# Fitting an antibody to a TFIIS N-terminal domain

How do you grip a surface where charged and polar side chains sit among hydrophobic ones, partly on helices and partly on loops? Polar groups need new partners when they leave water, while nonpolar groups need a close fit. That is the problem posed by our target, a TFIIS N-terminal domain-containing protein from Euteleostomi. All structures and binding effects described here are computed predictions, and none is measured.

The target sequence: MEDEVIPIAKKMDKMVQKKNAAGALDLLKELKNIPMTLELLQSTRIGTSVNAIRKQSTDEEVTSLAKSLIKSWNKLLGGPSTDKD

The starting binder, an antibody Fv: VH: QVQLLESGGKLVKPGGSLRLSCAASGFTFSSYDMIWIRQAPGKGLEWISYINSSGDSTIYADSLMGRFTISRDNAKNSLYLQMNSLRTEDTAVYYCARLYLLISDGGWLTQSIDHWGQGTLVTVSS VL: DIVMTQSPLSLPVTPGEPASISCRSSQSLVDSDGNYLLEWYLQKPGQSPQLLIYLASKRASGVPDRFSGSGSGTDFTLKISRVEAEDAGVYYCMQALQDSRTFGGGTKVEIK

Backbone model:
Amino acid sequence: MEDEVIPIAKKMDKMVQKKNAAGALDLLKELKNIPMTLELLQSTRIGTSVNAIRKQSTDEEVTSLAKSLIKSWNKLLGGPSTDKD
Amino acid sequence: QVQLLESGGKLVKPGGSLRLSCAASGFTFSSYDMIWIRQAPGKGLEWISYINSSGDSTIYADSLMGRFTISRDNAKNSLYLQMNSLRTEDTAVYYCARLYLLISDGGWLTQSIDHWGQGTLVTVSS
Amino acid sequence: DIVMTQSPLSLPVTPGEPASISCRSSQSLVDSDGNYLLEWYLQKPGQSPQLLIYLASKRASGVPDRFSGSGSGTDFTLKISRVEAEDAGVYYCMQALQDSRTFGGGTKVEIK
Repeated sequence: MEDEVIPIAKKMDKMVQKKNAAGALDLLKELKNIPMTLELLQSTRIGTSVNAIRKQSTDEEVTSLAKSLIKSWNKLLGGPSTDKD
Repeated sequence: QVQLLESGGKLVKPGGSLRLSCAASGFTFSSYDMIWIRQAPGKGLEWISYINSSGDSTIYADSLMGRFTISRDNAKNSLYLQMNSLRTEDTAVYYCARLYLLISDGGWLTQSIDHWGQGTLVTVSS
Repeated sequence: DIVMTQSPLSLPVTPGEPASISCRSSQSLVDSDGNYLLEWYLQKPGQSPQLLIYLASKRASGVPDRFSGSGSGTDFTLKISRVEAEDAGVYYCMQALQDSRTFGGGTKVEIK
């Protein structure tokens, strides 16, 4: 699972660096099909990459999908605590 | 339960070297970024170093540039701090700590320090 | 580095009374989405620090609702509505805007 997510994160980071966040739609669609977990979010930093795409993009479809993914992942993370049981 | 246990703190002379270890249990260590924080006796908290979950990215406080090295061994669930050229002002309790990724309702990601070890005392004195 | 300044340095409090701790940063802690990346930590006597508040105002899980954080820009406040004996310790603010985290100097809360 990390081997699917990390390459996407790197591609998104590169798009942001080159000011091409509007081109991220297909990558966001790939992420939508990955069953995300709390540990995968913690290990890959994919949320940071998707948020950078959302901030930079002027394409409504890109920003809407990025917001939707971030919202769904926020439900997985919850707040910090000593234990989540 | 999340547990972090530092070890290796002891008395060393100025100019010496020391390696601290932090044993992690109760969570998937390889999924989390980690930090070292120190606290001089009777003083406040000072962040000193950071390492990402894979170990390929590190950051150091400017005041420690070149003297300390953070590393991790994910197969051994262990975090390390190599300290060289120690000075009396490095005397402190050293904590390892776990970063927990957060998403705000506004969609921003940051990391909070959600678990701290018990600390290990390093004393640098002649 | 972002300098974090706390006041007061020491705060004696009678049990059951409110307490208020101030933290000021040398620059705004707002991110591009309007979040304030300010956290509060408590170190009880003889213990490691523990997280109380993140994103300036959100309580970490398990933190009693008598703790509240507020503030914006460069000025932040931690309030305890009714201090209890177990609240004694040193409170630290920390900025999380930069990877190079910095803490305030601490506020020692003492129960009278």

Numbering runs sequentially along each chain rather than following an antibody scheme. Binder residues are marked heavy or light, and unmarked residues are the target's. Each candidate is built on the reference, meaning the best design so far, and compared with it.

## Around target K55, R45 and N51

Does pairing light S32->D with light N35->V, both in CDR-L1, cost us any binding? No, predicted binding improves, and this candidate becomes the reference. Light S32 hydrogen-bonds to K55, whereas aspartate offers that lysine an opposite charge and forms a salt bridge. Light position 35 has no lasting contact before or after. Elsewhere, heavy Y32 gains contact with E39, and heavy Y100 with L38. The salt bridge is a plausible contributor, but the two substitutions cannot be separated.

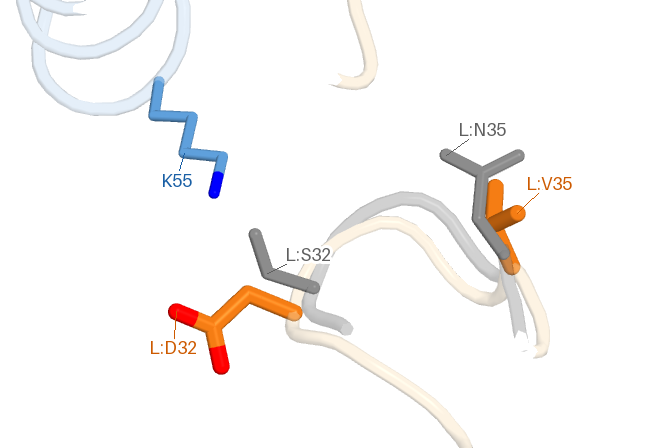
Light S32->D and light N35->V with target K55, showing old side chains in gray, new ones in orange and the target's residues in blue. Throughout, dashed lines are the polar contacts of just the one model drawn; a bond that most other predictions lack is treated as absent in the text.

How does heavy D33->S, in CDR-H1, stack up against the reference? Far behind it in predicted binding. The aspartate, salt-bridged to R45 in the starting design, only grazes it in this reference, yet with serine the binder cannot be placed reliably. Negative charge near the arginine may matter, though so faint a contact hardly explains the loss.

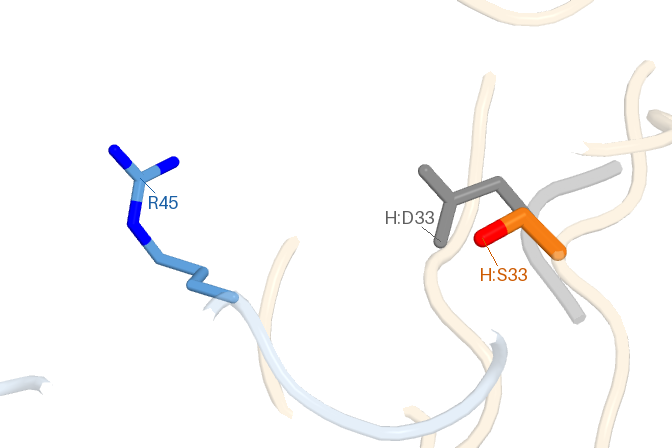
Heavy D33->S with target R45.

What, is the predicted effect of heavy W108->G in CDR-H3? Positive, so we carry it forward. The tryptophan has no stable contact in the reference, and glycine merely brushes N51. Light D33 gains a hydrogen bond to N51, while heavy Y32 lets go of E39 and heavy I103 stops packing against N74. Removing a bulky, unengaged ring may let the loop settle better.

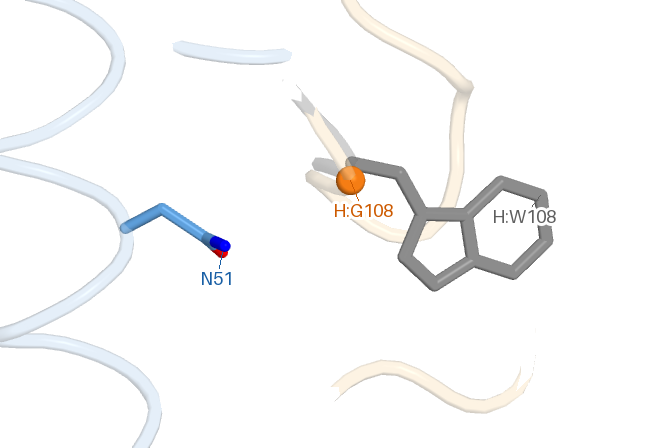
Heavy W108->G with target N51.

Does combining heavy L109->Y with light D32->Y enhance affinity? No, predicted affinity is diminished. Heavy L109 rests against G47 and T48, but tyrosine only skims R45 and T48. The light-chain tyrosine lies against K55 without the salt bridge. Either the poorer fit or the missing charge could be responsible, despite some new packing elsewhere.

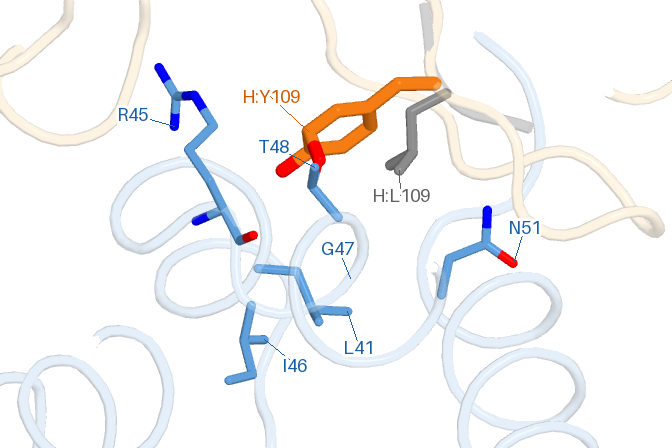
Heavy L109->Y with target R45, G47, T48 and their neighbors.

## Heavy CDR-H3 near target L77 and P80

Does heavy Y100->K together with heavy D105->N weaken binding? Yes, predicted binding falls steeply. Heavy Y100 nestles among L38, Q42, L77 and P80 and hydrogen-bonds to the L77 backbone, while heavy D105 hydrogen-bonds to N74. The candidate gives up an aromatic ring and shifts the loop toward positive charge. It yields no trustworthy bound arrangement, and we cannot divide the blame.

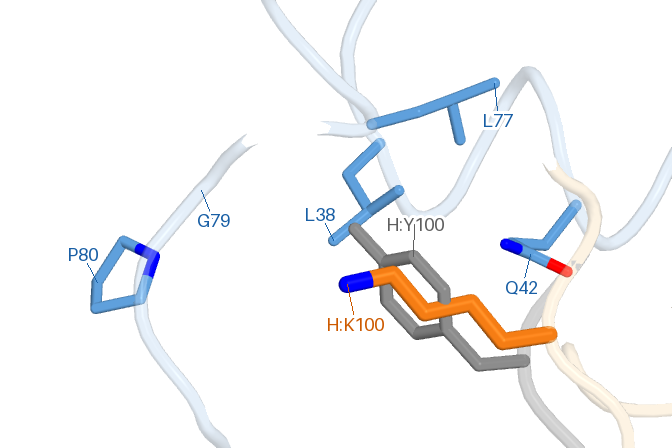
Heavy Y100->K with target L38, Q42, L77 and P80.

Does heavy Y100->E on its own cost us anything? Yes, a great deal of predicted binding, and again the complex is too uncertain to read. This time the position is isolated. Glutamate probably cannot replace the ring's broad contact with leucines and proline, and burying a charge among them would be costly.

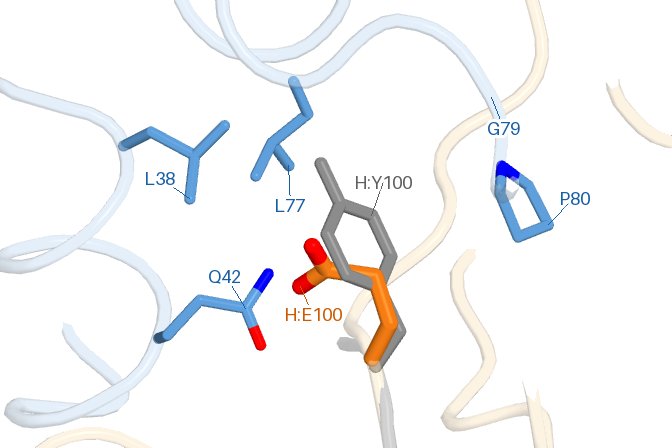
Heavy Y100->E, laid onto the earlier design's pose, with target L38, Q42, L77 and P80.

How does heavy L102->F compare with the reference? Far ahead in predicted binding, so it takes over. Leucine touches G79 and P80, and phenylalanine only P80, but an aromatic face often suits a proline ring, which may explain the gain. The surroundings shift too: heavy T28, heavy L101 and heavy I103 gain packing against E39, Q42 and N74 respectively, while hydrogen bonds to N74 and the contact of heavy L109 with T48 disappear.

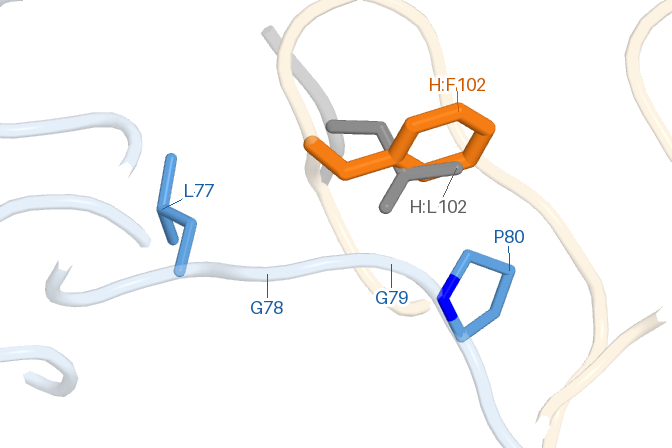
Heavy L102->F with target L77, G78, G79 and P80.

## The target stretch from E39 to R45

What is the effect of heavy S31->Q plus heavy D33->E, both in CDR-H1? Strongly negative for predicted binding. In the reference, heavy S31 sits against E39 and makes a main-chain hydrogen bond with the S43 backbone, and heavy D33 forms a salt bridge with R45. The candidate has no dependable docked structure. Both side chains grow without changing charge, which suggests a problem of fit at one or both positions.

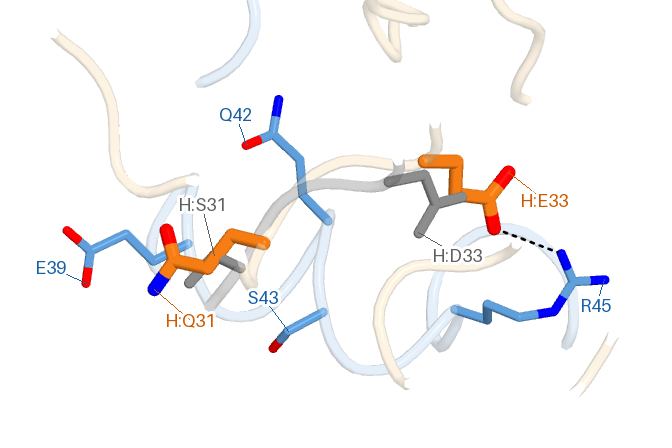
Heavy S31->Q and heavy D33->E with target E39, Q42, S43 and R45.

Does heavy Q111->Y, in CDR-H3, show enhanced affinity? No, predicted affinity is comparable, and the reference stays. Glutamine's hydrogen bond to R45 gives way to a glancing touch, and heavy T28 leaves E39. That hydrogen bond appears dispensable.

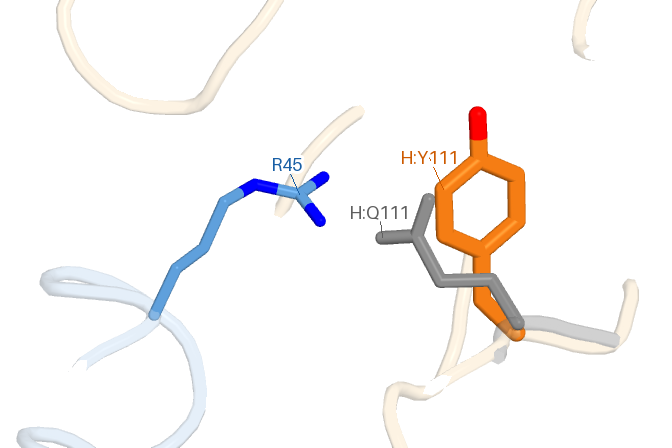
Heavy Q111->Y with target R45.

Does heavy L101->I weaken binding? Yes, it is predicted to. Both isomers lie against Q42 and hydrogen-bond to it through their backbone, but isoleucine loses contact with R45. Light Q50 also loses its hydrogen bond to T82, while heavy I103 reaches W73. Branching next to the backbone may suit this part of the loop poorly.

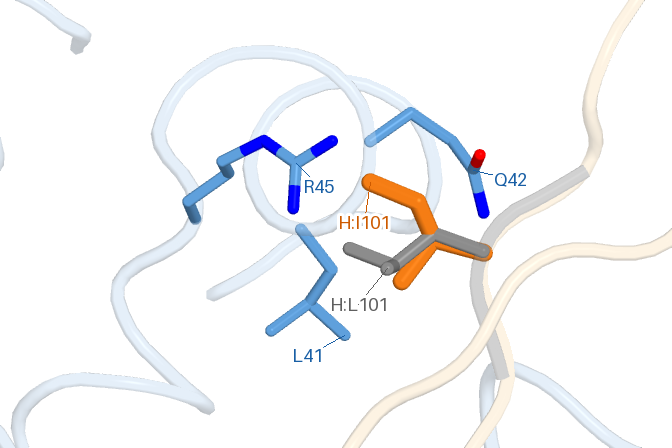
Heavy L101->I with target L41, Q42 and R45.

## The target's helical face and its edges

Does heavy I103->F, in CDR-H3, cost us any binding? No, it gains predicted binding and becomes the reference. Isoleucine contacts I70, N74 and L77. Phenylalanine keeps these and extends to G47 and W73, so the larger ring seems to fill a mostly nonpolar hollow between helices more completely. Farther away, light Q47 gains a hydrogen bond to K84.

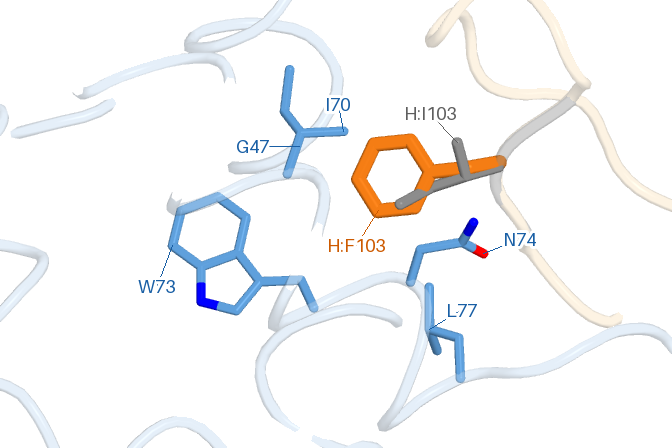
Heavy I103->F with target G47, I70, W73, N74 and L77.

Where does heavy G108->L stand against the reference? Roughly level in predicted binding, so glycine stays. Glycine brushes N51, and leucine makes similarly faint contact with N51 and K55, while light Q50 stops packing against K84. There appears to be room for a side chain here, but little for a hydrophobic one to grip.

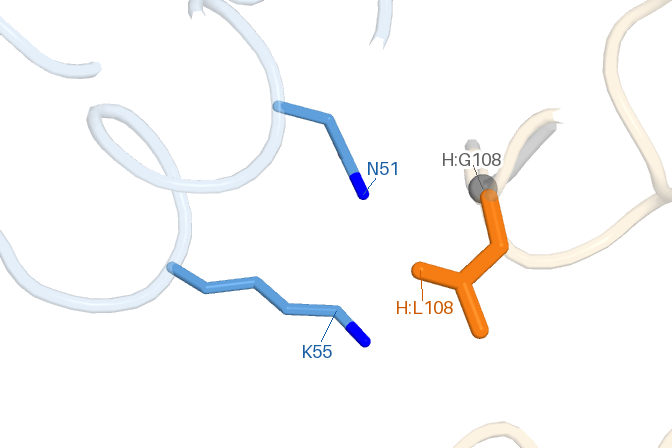
Heavy G108->L with target N51 and K55.

What is the effect of heavy S53->E in CDR-H2? Sharply negative, by prediction. Serine hydrogen-bonds to the S43 backbone. Glutamate instead leans on S43 and forms a salt bridge with R45, but heavy S31 loses its backbone bond with S43, and light Q47 and light Q50 lose hydrogen bonds to K84 and T82. The longer side chain probably disturbs a close fit by more than a new charge pair can repay.

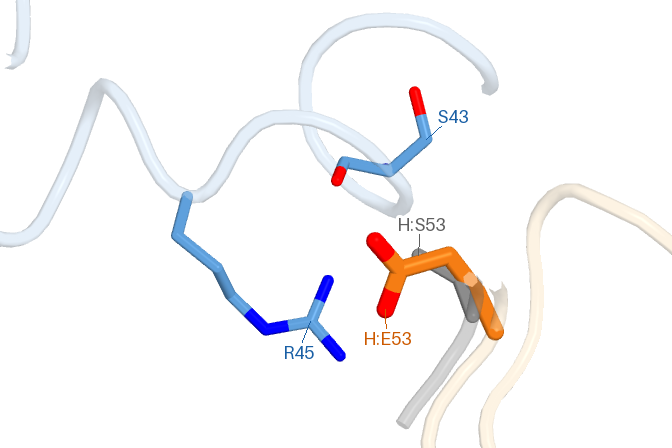
Heavy S53->E with target S43 and R45.

Does heavy G108->S enhance affinity? No, computed affinity is comparable, and we keep glycine. Serine trades the faint N51 contact for a hydrogen bond to K55, while light Q47 loses its bond to K84. With glycine, leucine and serine all level, the earlier gain here likely comes from removing tryptophan rather than from anything special about glycine.

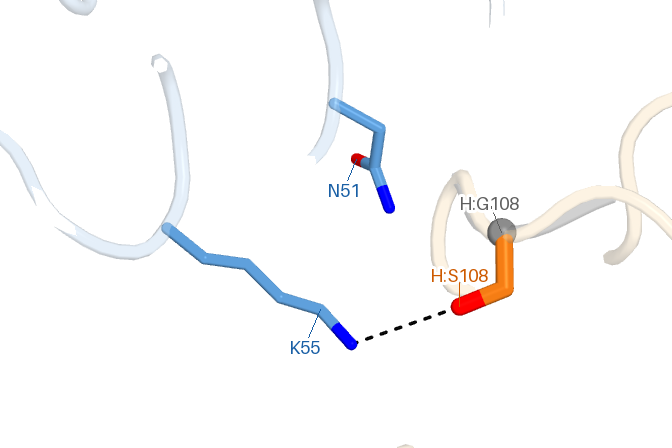
Heavy G108->S with target N51 and K55.

Does heavy L101->Q with heavy F103->I weaken binding? Yes, modelled binding drops. Glutamine keeps the main-chain bond to Q42 but replaces leucine's packing with hydrogen bonds to the L41 and Q42 backbones. Isoleucine no longer reaches G47, and the links from heavy D33 to R45 and light Q47 to K84 are lost. Undoing the earlier phenylalanine gain could account for this, so glutamine's own effect remains unknown.

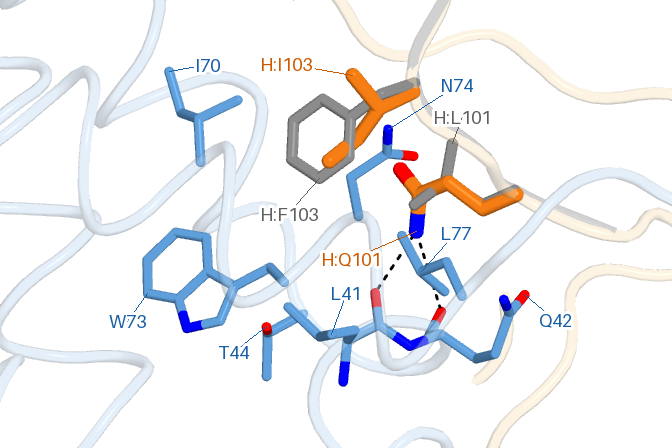
Heavy L101->Q and heavy F103->I with target L41, Q42, I70, W73, N74 and L77.

## The target's P80 loop and the Q42 region

Does heavy S112->A in CDR-H3, with light S61->V in CDR-L2, cost us anything? No, predicted binding holds, though the reference stays as it is. Alanine touches P80 just as serine does. Valine preserves the packing against S81 and the hydrogen bonds with P80 and T82. Those bonds join backbone to backbone, which probably explains why the side chain can change.

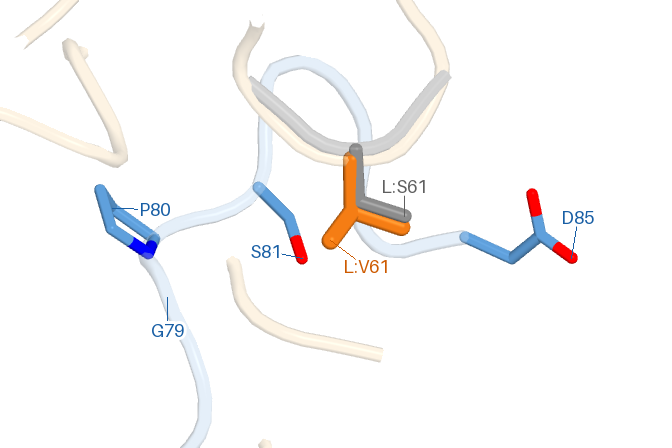
Light S61->V with target G79, P80, S81 and D85.

How does heavy S112->W stack up against the reference? Behind it in predicted binding. Tryptophan reaches S81 as well as P80, but heavy Y100 loses its packing against P80, as does heavy H115 against D83, and the CDR-H1 contacts around E39 rearrange. Since serine and alanine both fit, the large ring probably crowds its neighbors.

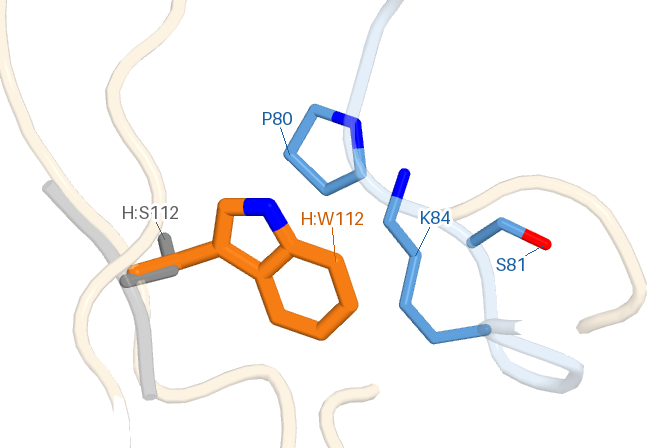
Heavy S112->W with target P80, S81 and K84.

What, is the predicted effect of heavy L101->R? Neutral, so leucine stays. Arginine keeps the main-chain bond to Q42 and exchanges packing against Q42 and R45 for a hydrogen bond to the Q42 backbone. The heavy D33 salt bridge with R45 and the light Q47 bond to K84 both disappear. Lost R45 contacts alone therefore seem insufficient to explain the earlier setbacks involving heavy position 101.

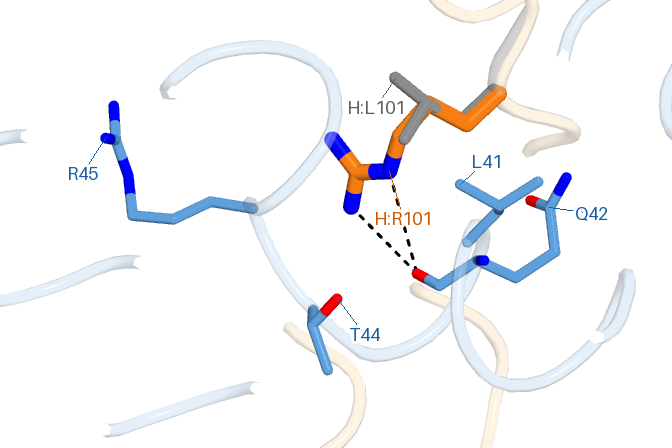
Heavy L101->R with target L41, Q42, T44 and R45.

## The interface as a whole

The best design carries light S32->D, light N35->V, heavy W108->G, heavy L102->F and heavy I103->F. It is predicted to bind far better than the starting design, and its interface is modelled with confidence.

Its sequence: VH: QVQLLESGGKLVKPGGSLRLSCAASGFTFSSYDMIWIRQAPGKGLEWISYINSSGDSTIYADSLMGRFTISRDNAKNSLYLQMNSLRTEDTAVYYCARLYLFFSDGGGLTQSIDHWGQGTLVTVSS VL: DIVMTQSPLSLPVTPGEPASISCRSSQSLVDDDGVYLLEWYLQKPGQSPQLLIYLASKRASGVPDRFSGSGSGTDFTLKISRVEAEDAGVYYCMQALQDSRTFGGGTKVEIK

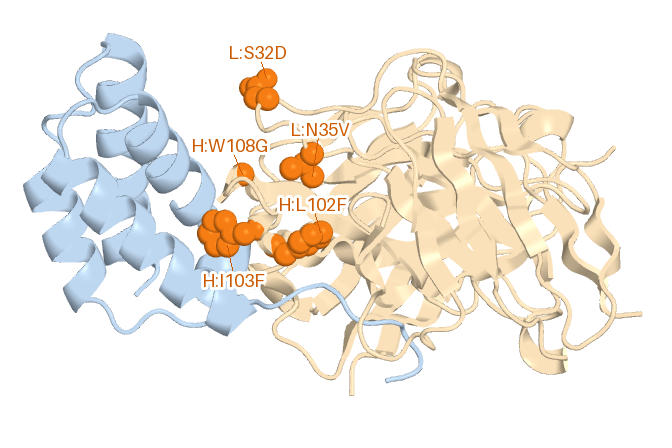
The whole final complex, with the target in pale blue, the binder in pale orange and side chains that differ from the start as orange spheres.

The predictions favor an aromatic core in CDR-H3: heavy Y100 among L38, Q42, L77 and P80, heavy F102 against P80, and heavy F103 reaching from G47 to I70, W73, N74 and L77. Around it, they favor short polar side chains, with heavy S31 and heavy S53 beside S43, heavy D33 near R45, and acidic light CDR-L1 residues near K55. The evidence for heavy S31 and light D32, like that for keeping heavy L109, comes only from paired substitutions.

Other positions are predicted to allow more freedom. Heavy 108 accepts glycine, serine or leucine, heavy 101 leucine or arginine, heavy 111 glutamine or tyrosine, and heavy 112 serine or alanine. The predictions argue against a charge in place of heavy Y100, isoleucine at heavy 101, tryptophan at heavy 108 or heavy 112, and glutamate at heavy 53. Overall, they favor larger rings where a nonpolar surface has room for them, and compact side chains where the binder already lies close to the target's backbone.